# Mutations in a minibinder against protein adenylyltransferase

The target is a protein adenylyltransferase.

Target sequence: MEYLSKEKIFGIIRQHKGELKKYGVKRIGLFGSFARGEENKSSDVDIIIEFEEGKKNFDNFMDTVFLLEKLFGRDVDILTPESINKHLKPYIMREAIYEEI

Starting binder sequence: MTRVERYAEILRKMVIEIAEELAENEEQVEMFRKLPKEKYLSFAEKFEKATKEKYGDKLSEEEFEEEVFRPGRKKLRMFVKMYLHQ

Computed backbone of the complex, before any changes:
């Protein structure tokens, strides 16, 4: 794809809330280089996914990963809040930007 | 066996290897060993579908398999982390 930025990332997410809801996604956070405005052509998109209760499973997780990679034209790194390294969590949470689904 | 079944076996081996790296104890690794075959078939189907959507018929069979598994370890690592923290 052409240029990708945090503004475009959130625009795309907003346009596809229906599909994300289908996979049980409740909230999406952006962190890492895109959240800091430090991305380059090869930067992965670092994403936090919060699932609805009972919706955190492989199918929903992987369907979300593949959907977002298709839409962004970039690899995505998806974490859930529970899987964030505890030493990195304060830094990630400070920079994270969220969109409700 | 089918291509999807073969991919599922490879993915299972990869998931268990990753769990052995990330888990704190043997009980956590066993959770992945006990995952039903249907889960690994679902993994394989999703990876195969994604590769077909991206490349269509442009790859040889060997290149196709390589593209299925080249990004797959990273995605499986994300899954293992998520599953360990359920």
């Amino acid at each position: 794809m052409e240029y990708l930025s945090k503004e475009k990332i959130f625009g795309i997410i907003r346009q596809h809330k229906g599909e994300l809801k289908k996979y049980g996604v409740k909230r999406i956070g952006l962190f890492g280089s895109f959240a800091r405005g430090e991305e380059n052509k090869s930067s992965d998109v670092d994403i936090i996914i919060e699932f609805e209760e009972g919706k955190k499973n492989f199918d929903n997780f992987m369907d979300t990963v593949f959907l977002l990679e298709k839409l962004f034209g970039r690899d995505v790194d998806i974490l859930t809040p529970e899987s964030i390294n505890k030493h990195l969590k304060p830094y990630i949470m400070r920079e994270a930007i969220y969109e409700e689904i | 066996m089918t291509r999807v079944e073969r991919y599922a076996e490879i993915l299972r081996k990869m998931v268990i290897e990753i769990a052995e790296e990330l888990a704190e104890n043997e009980e956590q690794v066993e959770m992945f060993r006990k995952l039903p075959k249907e889960k690994y078939l679902s993994f394989a189907e999703k990876f195969e579908k994604a590769t077909k959507e991206k490349y269509g018929d442009k790859l040889s069979e060997e290149e196709f398999e390589e593209e299925v598994f080249r990004p797959g370890r990273k995605k499986l690592r994300m899954f293992v982390k998520m599953y360990l923290h359920q």

All structures and outcomes here are computed predictions, not laboratory measurements.

## Round 1: p.Ser42Asn

Problem: The starting design is the first reference, the best design so far, on which each variant is built and against which it is judged. Binder Ser42, in helix 3, hydrogen-bonds to target Asp59. Is predicted binding weaker or stronger with p.Ser42Asn?

Solution: Neither, so the reference stays. Asn42 keeps the hydrogen bond, which suggests that either small polar side chain can serve here.

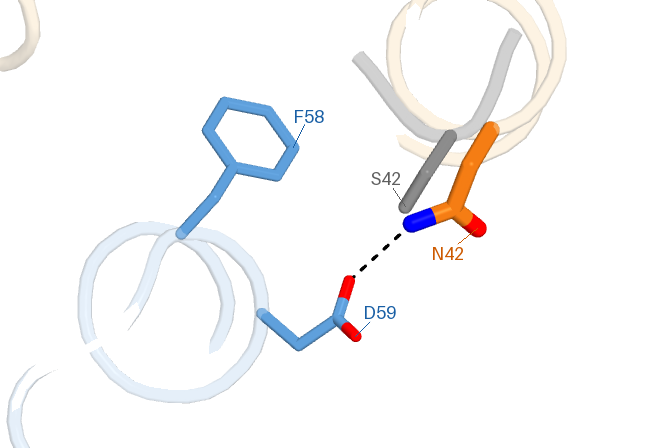
Binder p.Ser42Asn with target Phe58 and Asp59; close-ups show the old side chain in gray, the new one in orange and target residues in blue. The close-ups each come from a single predicted structure, whose polar contacts are dashed; the text follows the consensus of the predictions, so the two can differ.

## Round 2: p.Phe47Val/p.Lys74Tyr

Problem: Binder Phe47, in helix 3, rests against target Met62 and Phe66. Binder Lys74, in helix 4, forms salt bridges with target Asp44 and Asp77. Is p.Phe47Val/p.Lys74Tyr an upgrade?

Solution: No, a predicted downgrade, and the pair is dropped. The variant cannot be placed reliably on the target, so its contacts are unknown. Valine offers less nonpolar surface and tyrosine lacks the positive charge; either change could be responsible.

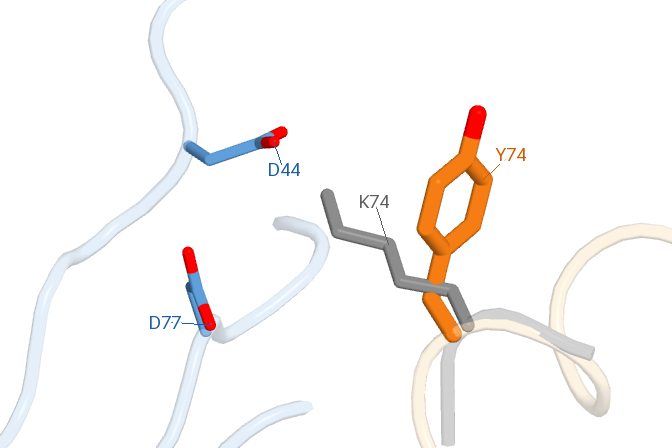
Binder p.Lys74Tyr with target Asp44 and Asp77.

## Round 3: p.Lys74Tyr/p.His85Asn

Problem: Binder Lys74 pairs with target Asp44 and Asp77. Binder His85, in the terminal loop, makes a backbone hydrogen bond to target Lys56 and touches Glu82 and Ser83. In short, what is the expected effect of p.Lys74Tyr/p.His85Asn?

Solution: It is expected to diminish binding, and the reference stands. Again no dependable complex emerges. Sharing p.Lys74Tyr with the previous round makes the lost charge a suspect, but that mutation is not tested alone.

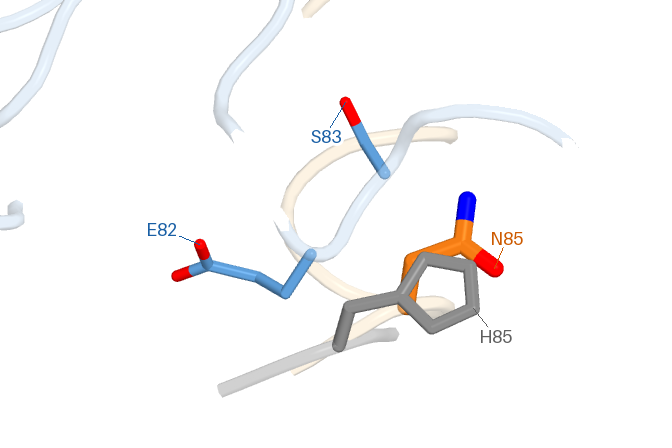
Binder p.His85Asn with target Glu82 and Ser83.

## Round 4: p.Met82Tyr

Problem: Binder Met82, in helix 4, lies against target Lys56, Asn57, Phe61 and Thr80. What consequence does p.Met82Tyr have for binding?

Solution: Essentially none is predicted, so methionine stays. Tyr82 keeps those neighbours, reaches target Phe58 and hydrogen-bonds to the backbone of target Asn57. Among other shifts, binder Lys39 replaces binder Lys46 in a salt bridge with target Asp59. The site appears to accommodate a ring without rewarding it.

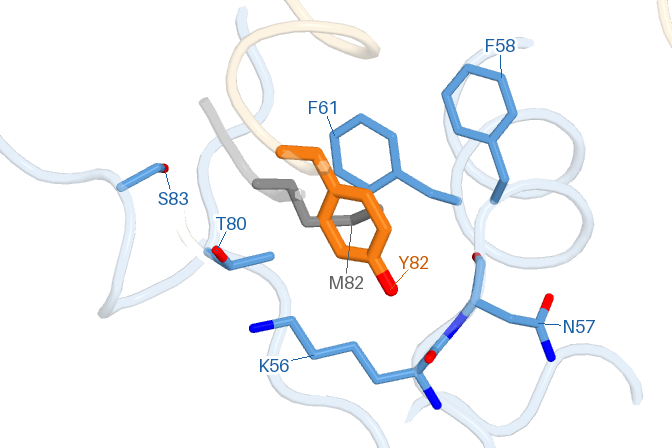
Binder p.Met82Tyr with target Lys56, Asn57, Phe58, Phe61, Thr80 and Ser83.

## Round 5: p.Ala50Lys/p.Phe79Ala

Problem: Binder Ala50, in helix 3, touches target Phe66, while binder Phe79, in helix 4, meets target Phe58. Is p.Ala50Lys/p.Phe79Ala a gain or a loss for binding?

Solution: Seemingly a loss, as modelled, and neither mutation is kept. The bound arrangement is uncertain. Putting a charge beside one target ring and removing nonpolar cover from another could each be costly, but their effects cannot be separated.

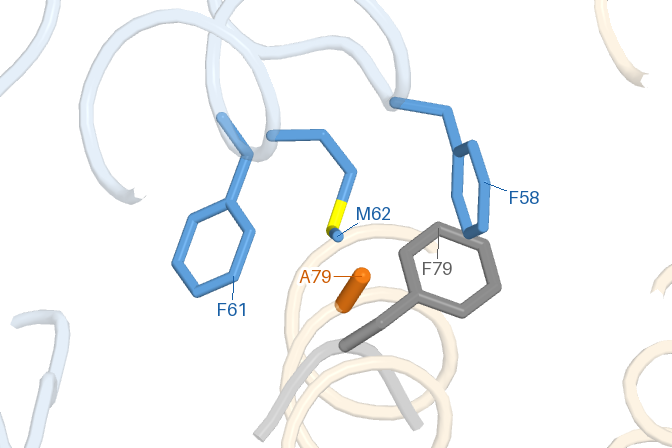
Binder p.Phe79Ala with target Phe58, Phe61 and Met62.

## Round 6: p.Phe79Glu/p.Met82Val

Problem: Binder Phe79 contacts target Phe58, and binder Met82 contacts target Lys56, Asn57, Phe61 and Thr80. Is binding preserved, improved or reduced following p.Phe79Glu/p.Met82Val?

Solution: Reduced, according to the prediction, so the reference is unchanged. There is no trustworthy geometry to inspect. Glutamate may be unwelcome on an aromatic surface, while valine has less reach than methionine and suits helices less well. Either or both may matter.

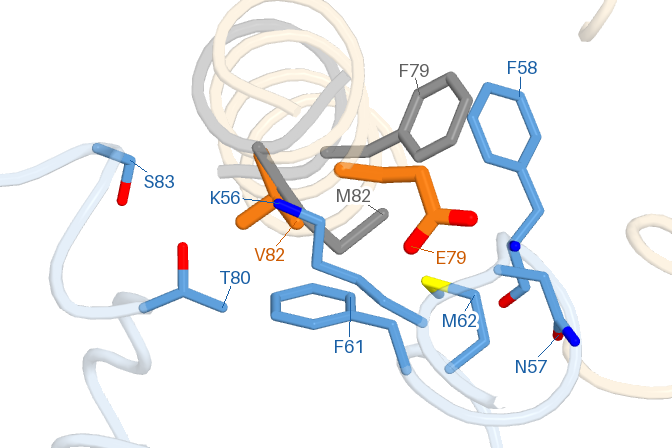
Binder p.Phe79Glu/p.Met82Val with target Lys56, Asn57, Phe58, Phe61, Met62, Thr80 and Ser83.

## Round 7: p.Ala50Gln

Problem: The small side chain of binder Ala50 sits against target Phe66. Weaker or stronger: the binder with p.Ala50Gln?

Solution: Neither, as computed, and alanine remains. Gln50 still touches Phe66 and adds a hydrogen bond to target Glu69, while the one between binder Ser42 and target Asp59 disappears. These changes may offset each other, or competition from water may leave both bonds worth little.

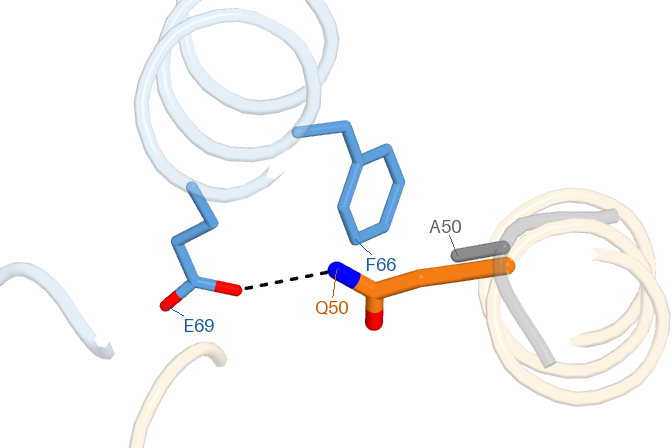
Binder p.Ala50Gln with target Phe66 and Glu69.

## Round 8: p.His85Lys

Problem: Binder His85 lies beside target Glu82 and Ser83 and has a backbone hydrogen bond to target Lys56. Is p.His85Lys an upgrade?

Solution: No, more of a predicted sidegrade, and it is not adopted. Lys85 retains the Glu82 and Ser83 contacts but loses the hydrogen bond, which therefore looks dispensable. Despite their opposite charges, Lys85 and Glu82 form no salt bridge.

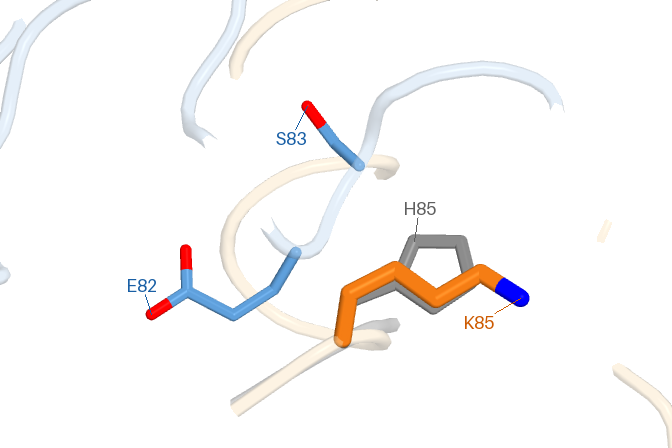
Binder p.His85Lys with target Glu82 and Ser83.

## Round 9: p.Arg33Lys

Problem: Binder Arg33, in helix 2, has no lasting contact with the target. Briefly, what is the expected effect of p.Arg33Lys?

Solution: It is expected to have no appreciable effect, so arginine stays. Lys33 does not engage the target either. An exchange that conserves charge away from the interface probably disturbs little.

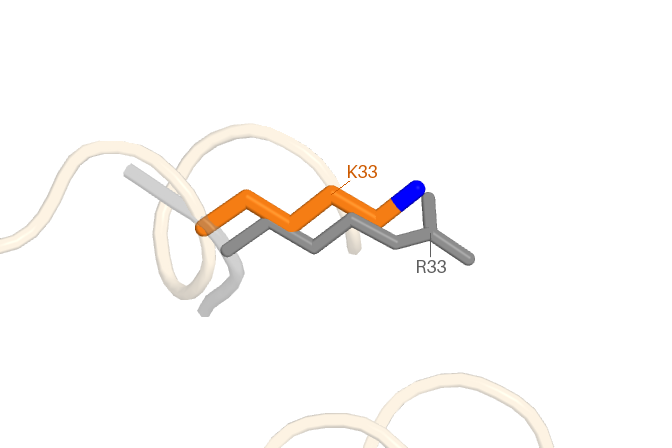
Binder p.Arg33Lys, with no target residue close enough to be drawn.

## Round 10: p.Lys75Asn

Problem: Binder Lys75, in helix 4, runs along target Met62, Val65 and Phe66 and forms a salt bridge with target Glu69. What consequence does p.Lys75Asn have for binding?

Solution: Predicted binding becomes weaker, and lysine is retained. How the variant would sit on the target is unclear. Lysine seems to do double duty, with its carbon chain covering nonpolar surface and its tip pairing with an acid. Short, neutral asparagine is poorly equipped for either job.

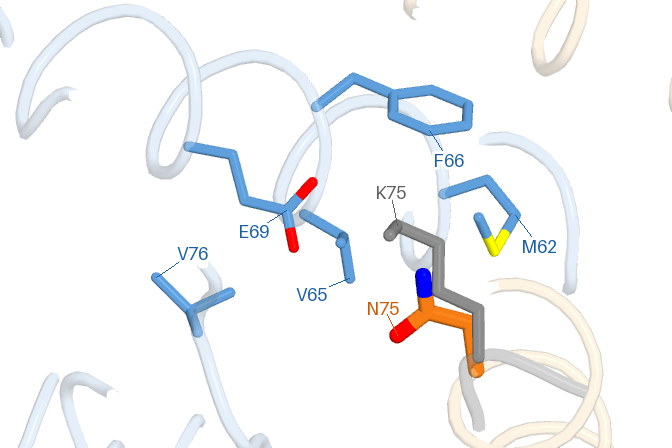
Binder p.Lys75Asn with target Met62, Val65, Phe66, Glu69 and Val76.

## Round 11: p.Ala50Met

Problem: Binder Ala50 offers a methyl group to target Phe66. Would you call p.Ala50Met a gain or a loss?

Solution: Seemingly neither; the prediction is a wash and the reference holds. Met50 touches the same ring and finds no new partner. Since alanine, glutamine and methionine fare alike, this position probably lies at a tolerant edge of the interface.

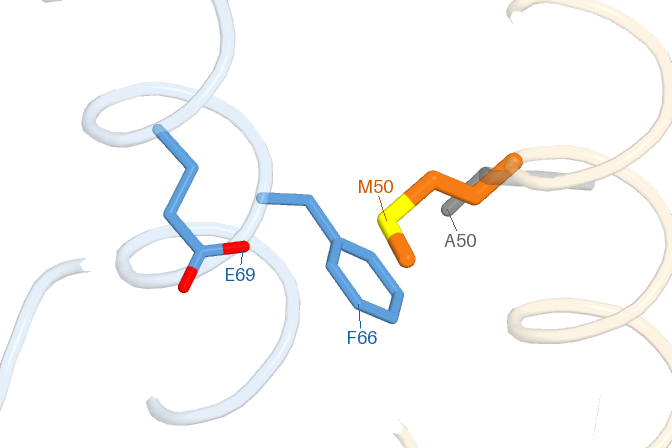
Binder p.Ala50Met with target Phe66 and Glu69.

## Round 12: p.Phe43Tyr

Problem: Binder Phe43, in helix 3, leans on target Phe58. Is binding preserved, improved or reduced following p.Phe43Tyr?

Solution: Preserved, as modelled, and the mutation is not carried forward. Tyr43 still meets Phe58, and its hydroxyl makes no hydrogen bond to the target, perhaps explaining the lack of benefit. Binder Lys46 loses contact with target Phe58 and Phe66, along with its Asp59 salt bridge, at no evident net cost.

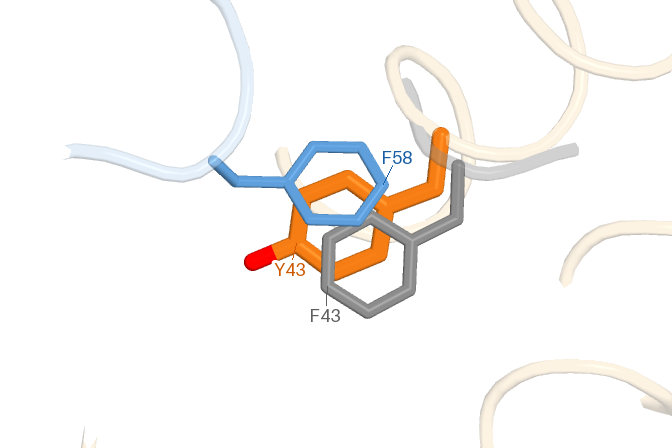
Binder p.Phe43Tyr with target Phe58.

## Round 13: p.Phe47Asp

Problem: Binder Phe47 covers target Met62 and Phe66. Weaker or stronger: the binder with p.Phe47Asp?

Solution: Weaker, by prediction, so phenylalanine stays. No well-defined bound structure results. A short, charged aspartate probably cannot replace a ring against these nonpolar residues. Unlike round 2, this variant isolates position 47 and shows that it is sensitive.

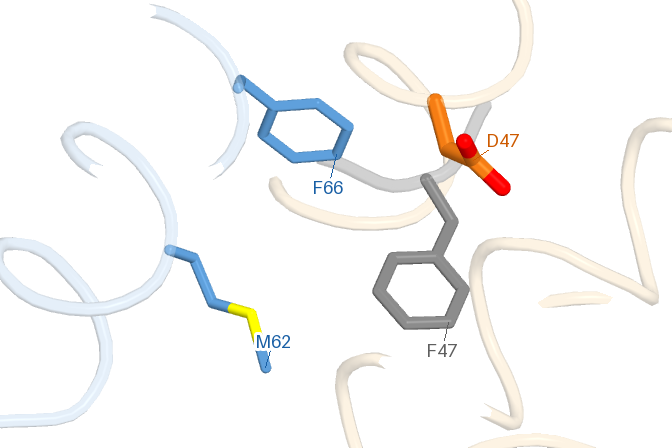
Binder p.Phe47Asp with target Met62 and Phe66.

## Round 14: p.Pro71Glu/p.Lys74Arg

Problem: In binder helix 4, Pro71 makes no consistent target contact, and Lys74 pairs with target Asp44 and Asp77. Is p.Pro71Glu/p.Lys74Arg an upgrade?

Solution: Yes, a predicted upgrade, and both mutations enter the reference. Arg74 changes partners, forming salt bridges with target Glu69 and Asp75 and resting against the latter. Glu71 sits near those same acids, where repulsion is possible. The arginine pairing, a more regular helix without proline, or both may outweigh that cost. Neither mutation can be credited alone.

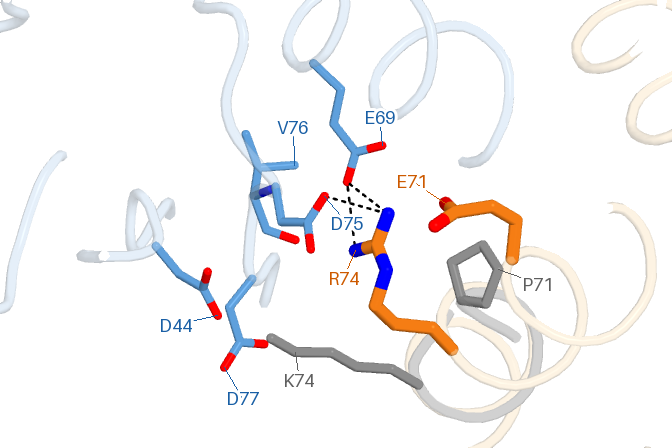
Binder p.Pro71Glu/p.Lys74Arg with target Asp44, Glu69, Asp75, Val76 and Asp77.

## Round 15: p.Phe43Leu

Problem: In the new reference, binder Phe43 still contacts target Phe58. What is the expected effect of p.Phe43Leu?

Solution: It is expected to enhance binding greatly, and this variant becomes the reference. Leu43 reaches target Met62 and Phe66 as well as Phe58. Binder Leu35 now meets Phe58, and binder Lys39 forms a salt bridge with target Asp59. Meanwhile, binder Ser42 loses its hydrogen bond, and binder Lys46 no longer lies against Phe58 or Asp59. Branched leucine probably fits this patch better than the flat rings of phenylalanine and tyrosine, letting the surrounding surfaces settle together.

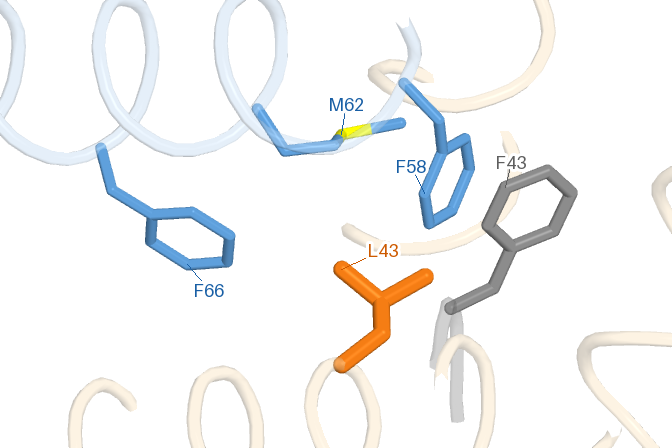
Binder p.Phe43Leu with target Phe58, Met62 and Phe66.

## Round 16: p.Tyr7Leu

Problem: Binder Tyr7, in helix 1, has no persistent contact with the target. What consequence does p.Tyr7Leu have for binding?

Solution: Predicted binding becomes far weaker, so tyrosine is kept. Leu7 does not engage the target either, so direct contacts cannot explain the result. Elsewhere, binder Leu35 leaves target Phe58 and binder Leu43 leaves target Phe66, while binder Ser42 and Lys46 return to target Asp59. Tyr7 may support the fold that positions the binding helices.

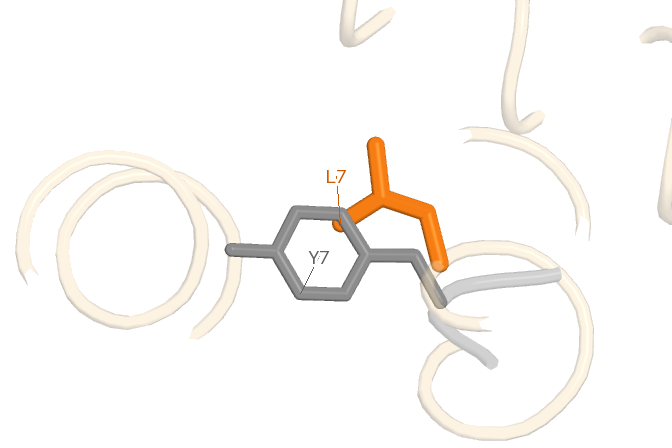
Binder p.Tyr7Leu, with no target residue near enough to be drawn.

## Round 17: p.Tyr40Phe

Problem: Binder Tyr40, in helix 3, makes no sustained contact with the target. In your view, is p.Tyr40Phe a gain or a loss?

Solution: Seemingly a gain in computed binding, and the mutation joins the reference. Phe40 now rests against target Phe58. Removing the hydroxyl plausibly lets the ring enter this nonpolar cluster without the cost of burying a polar group.

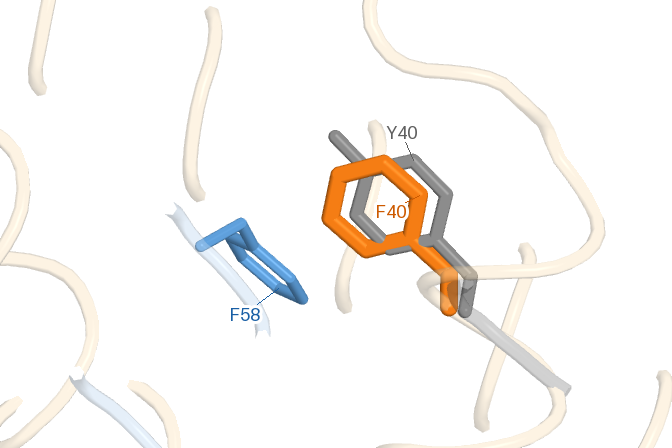
Binder p.Tyr40Phe with target Phe58.

## Round 18: p.Lys46Phe

Problem: Binder Lys46, in helix 3, forms a salt bridge with target Asp63 and lies against target Phe66. Is binding preserved, improved or reduced following p.Lys46Phe?

Solution: Sharply reduced in the prediction, and the reference keeps lysine. Phe46 still touches Phe66 but cannot pair with Asp63. Binder Leu35 and Ala50 also lose contact with target Phe58 and Phe66, respectively. The missing salt bridge is a likely cause, and the rigid ring may also unsettle nearby packing.

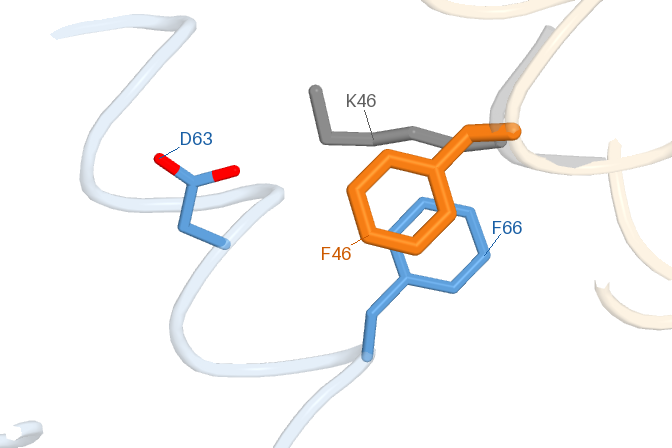
Binder p.Lys46Phe with target Asp63 and Phe66.

## Round 19: p.Tyr83Met

Problem: Binder Tyr83, in helix 4, grazes target Lys56. Weaker or stronger: the binder with p.Tyr83Met?

Solution: Stronger, as predicted, and the mutation is adopted. Met83 settles against Lys56, although binder Leu76 loses contact with target Phe58. Flexible methionine may follow the lysine's carbon chain more closely than a rigid ring can.

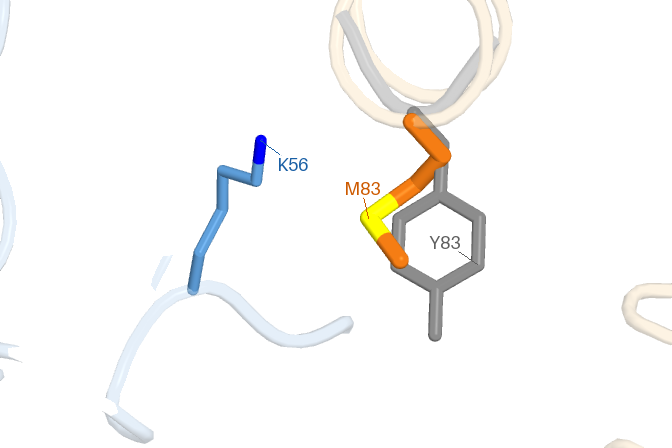
Binder p.Tyr83Met with target Lys56.

## The best design: p.Tyr40Phe/p.Phe43Leu/p.Pro71Glu/p.Lys74Arg/p.Tyr83Met

The last reference ranks highest in the series. Its predicted binding is far better than that of the starting design, and its interface is modelled with confidence.

Final binder sequence: MTRVERYAEILRKMVIEIAEELAENEEQVEMFRKLPKEKFLSLAEKFEKATKEKYGDKLSEEEFEEEVFREGRRKLRMFVKMMLHQ

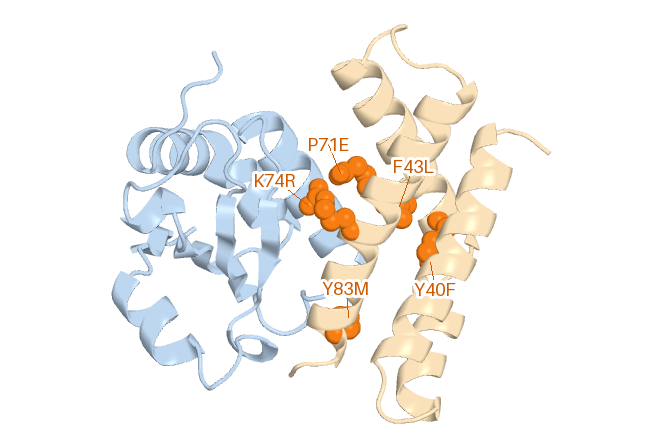
The whole final complex, with the target in pale blue, the binder in pale orange and the side chains that differ from the start as orange spheres.

## What this target wants from a binder

The predictions favor close nonpolar cover over the target helix bearing Phe58, Phe61, Met62, Val65 and Phe66, supplied mainly by binder helices 3 and 4. Leucine suits binder position 43 better than either aromatic residue tried, and phenylalanine is preferred at 40 and 47. Binder Leu35, Leu76, Met78, Phe79 and Met82 extend this surface, though their individual importance is not established. Methionine at binder position 83 is favored against target Lys56.

Around that patch, the predictions favor long, positive side chains that offer both packing and charge. Binder Lys46 pairs with target Asp63 and binder Lys75 with target Glu69, and the neutral replacement tried at each lowers predicted binding. Binder Lys39 pairs with target Asp59, and binder Arg74 with target Glu69 and Asp75, though the arginine is tested only alongside binder Glu71.

Binder positions 33, 42, 50, 82 and 85 tolerate the single mutations tried without predicted benefit, even when a new hydrogen bond appears. The predictions argue against placing acids on the nonpolar patch, removing the positive charges at its border, or assuming that a residue outside the interface, such as binder Tyr7, is free to change.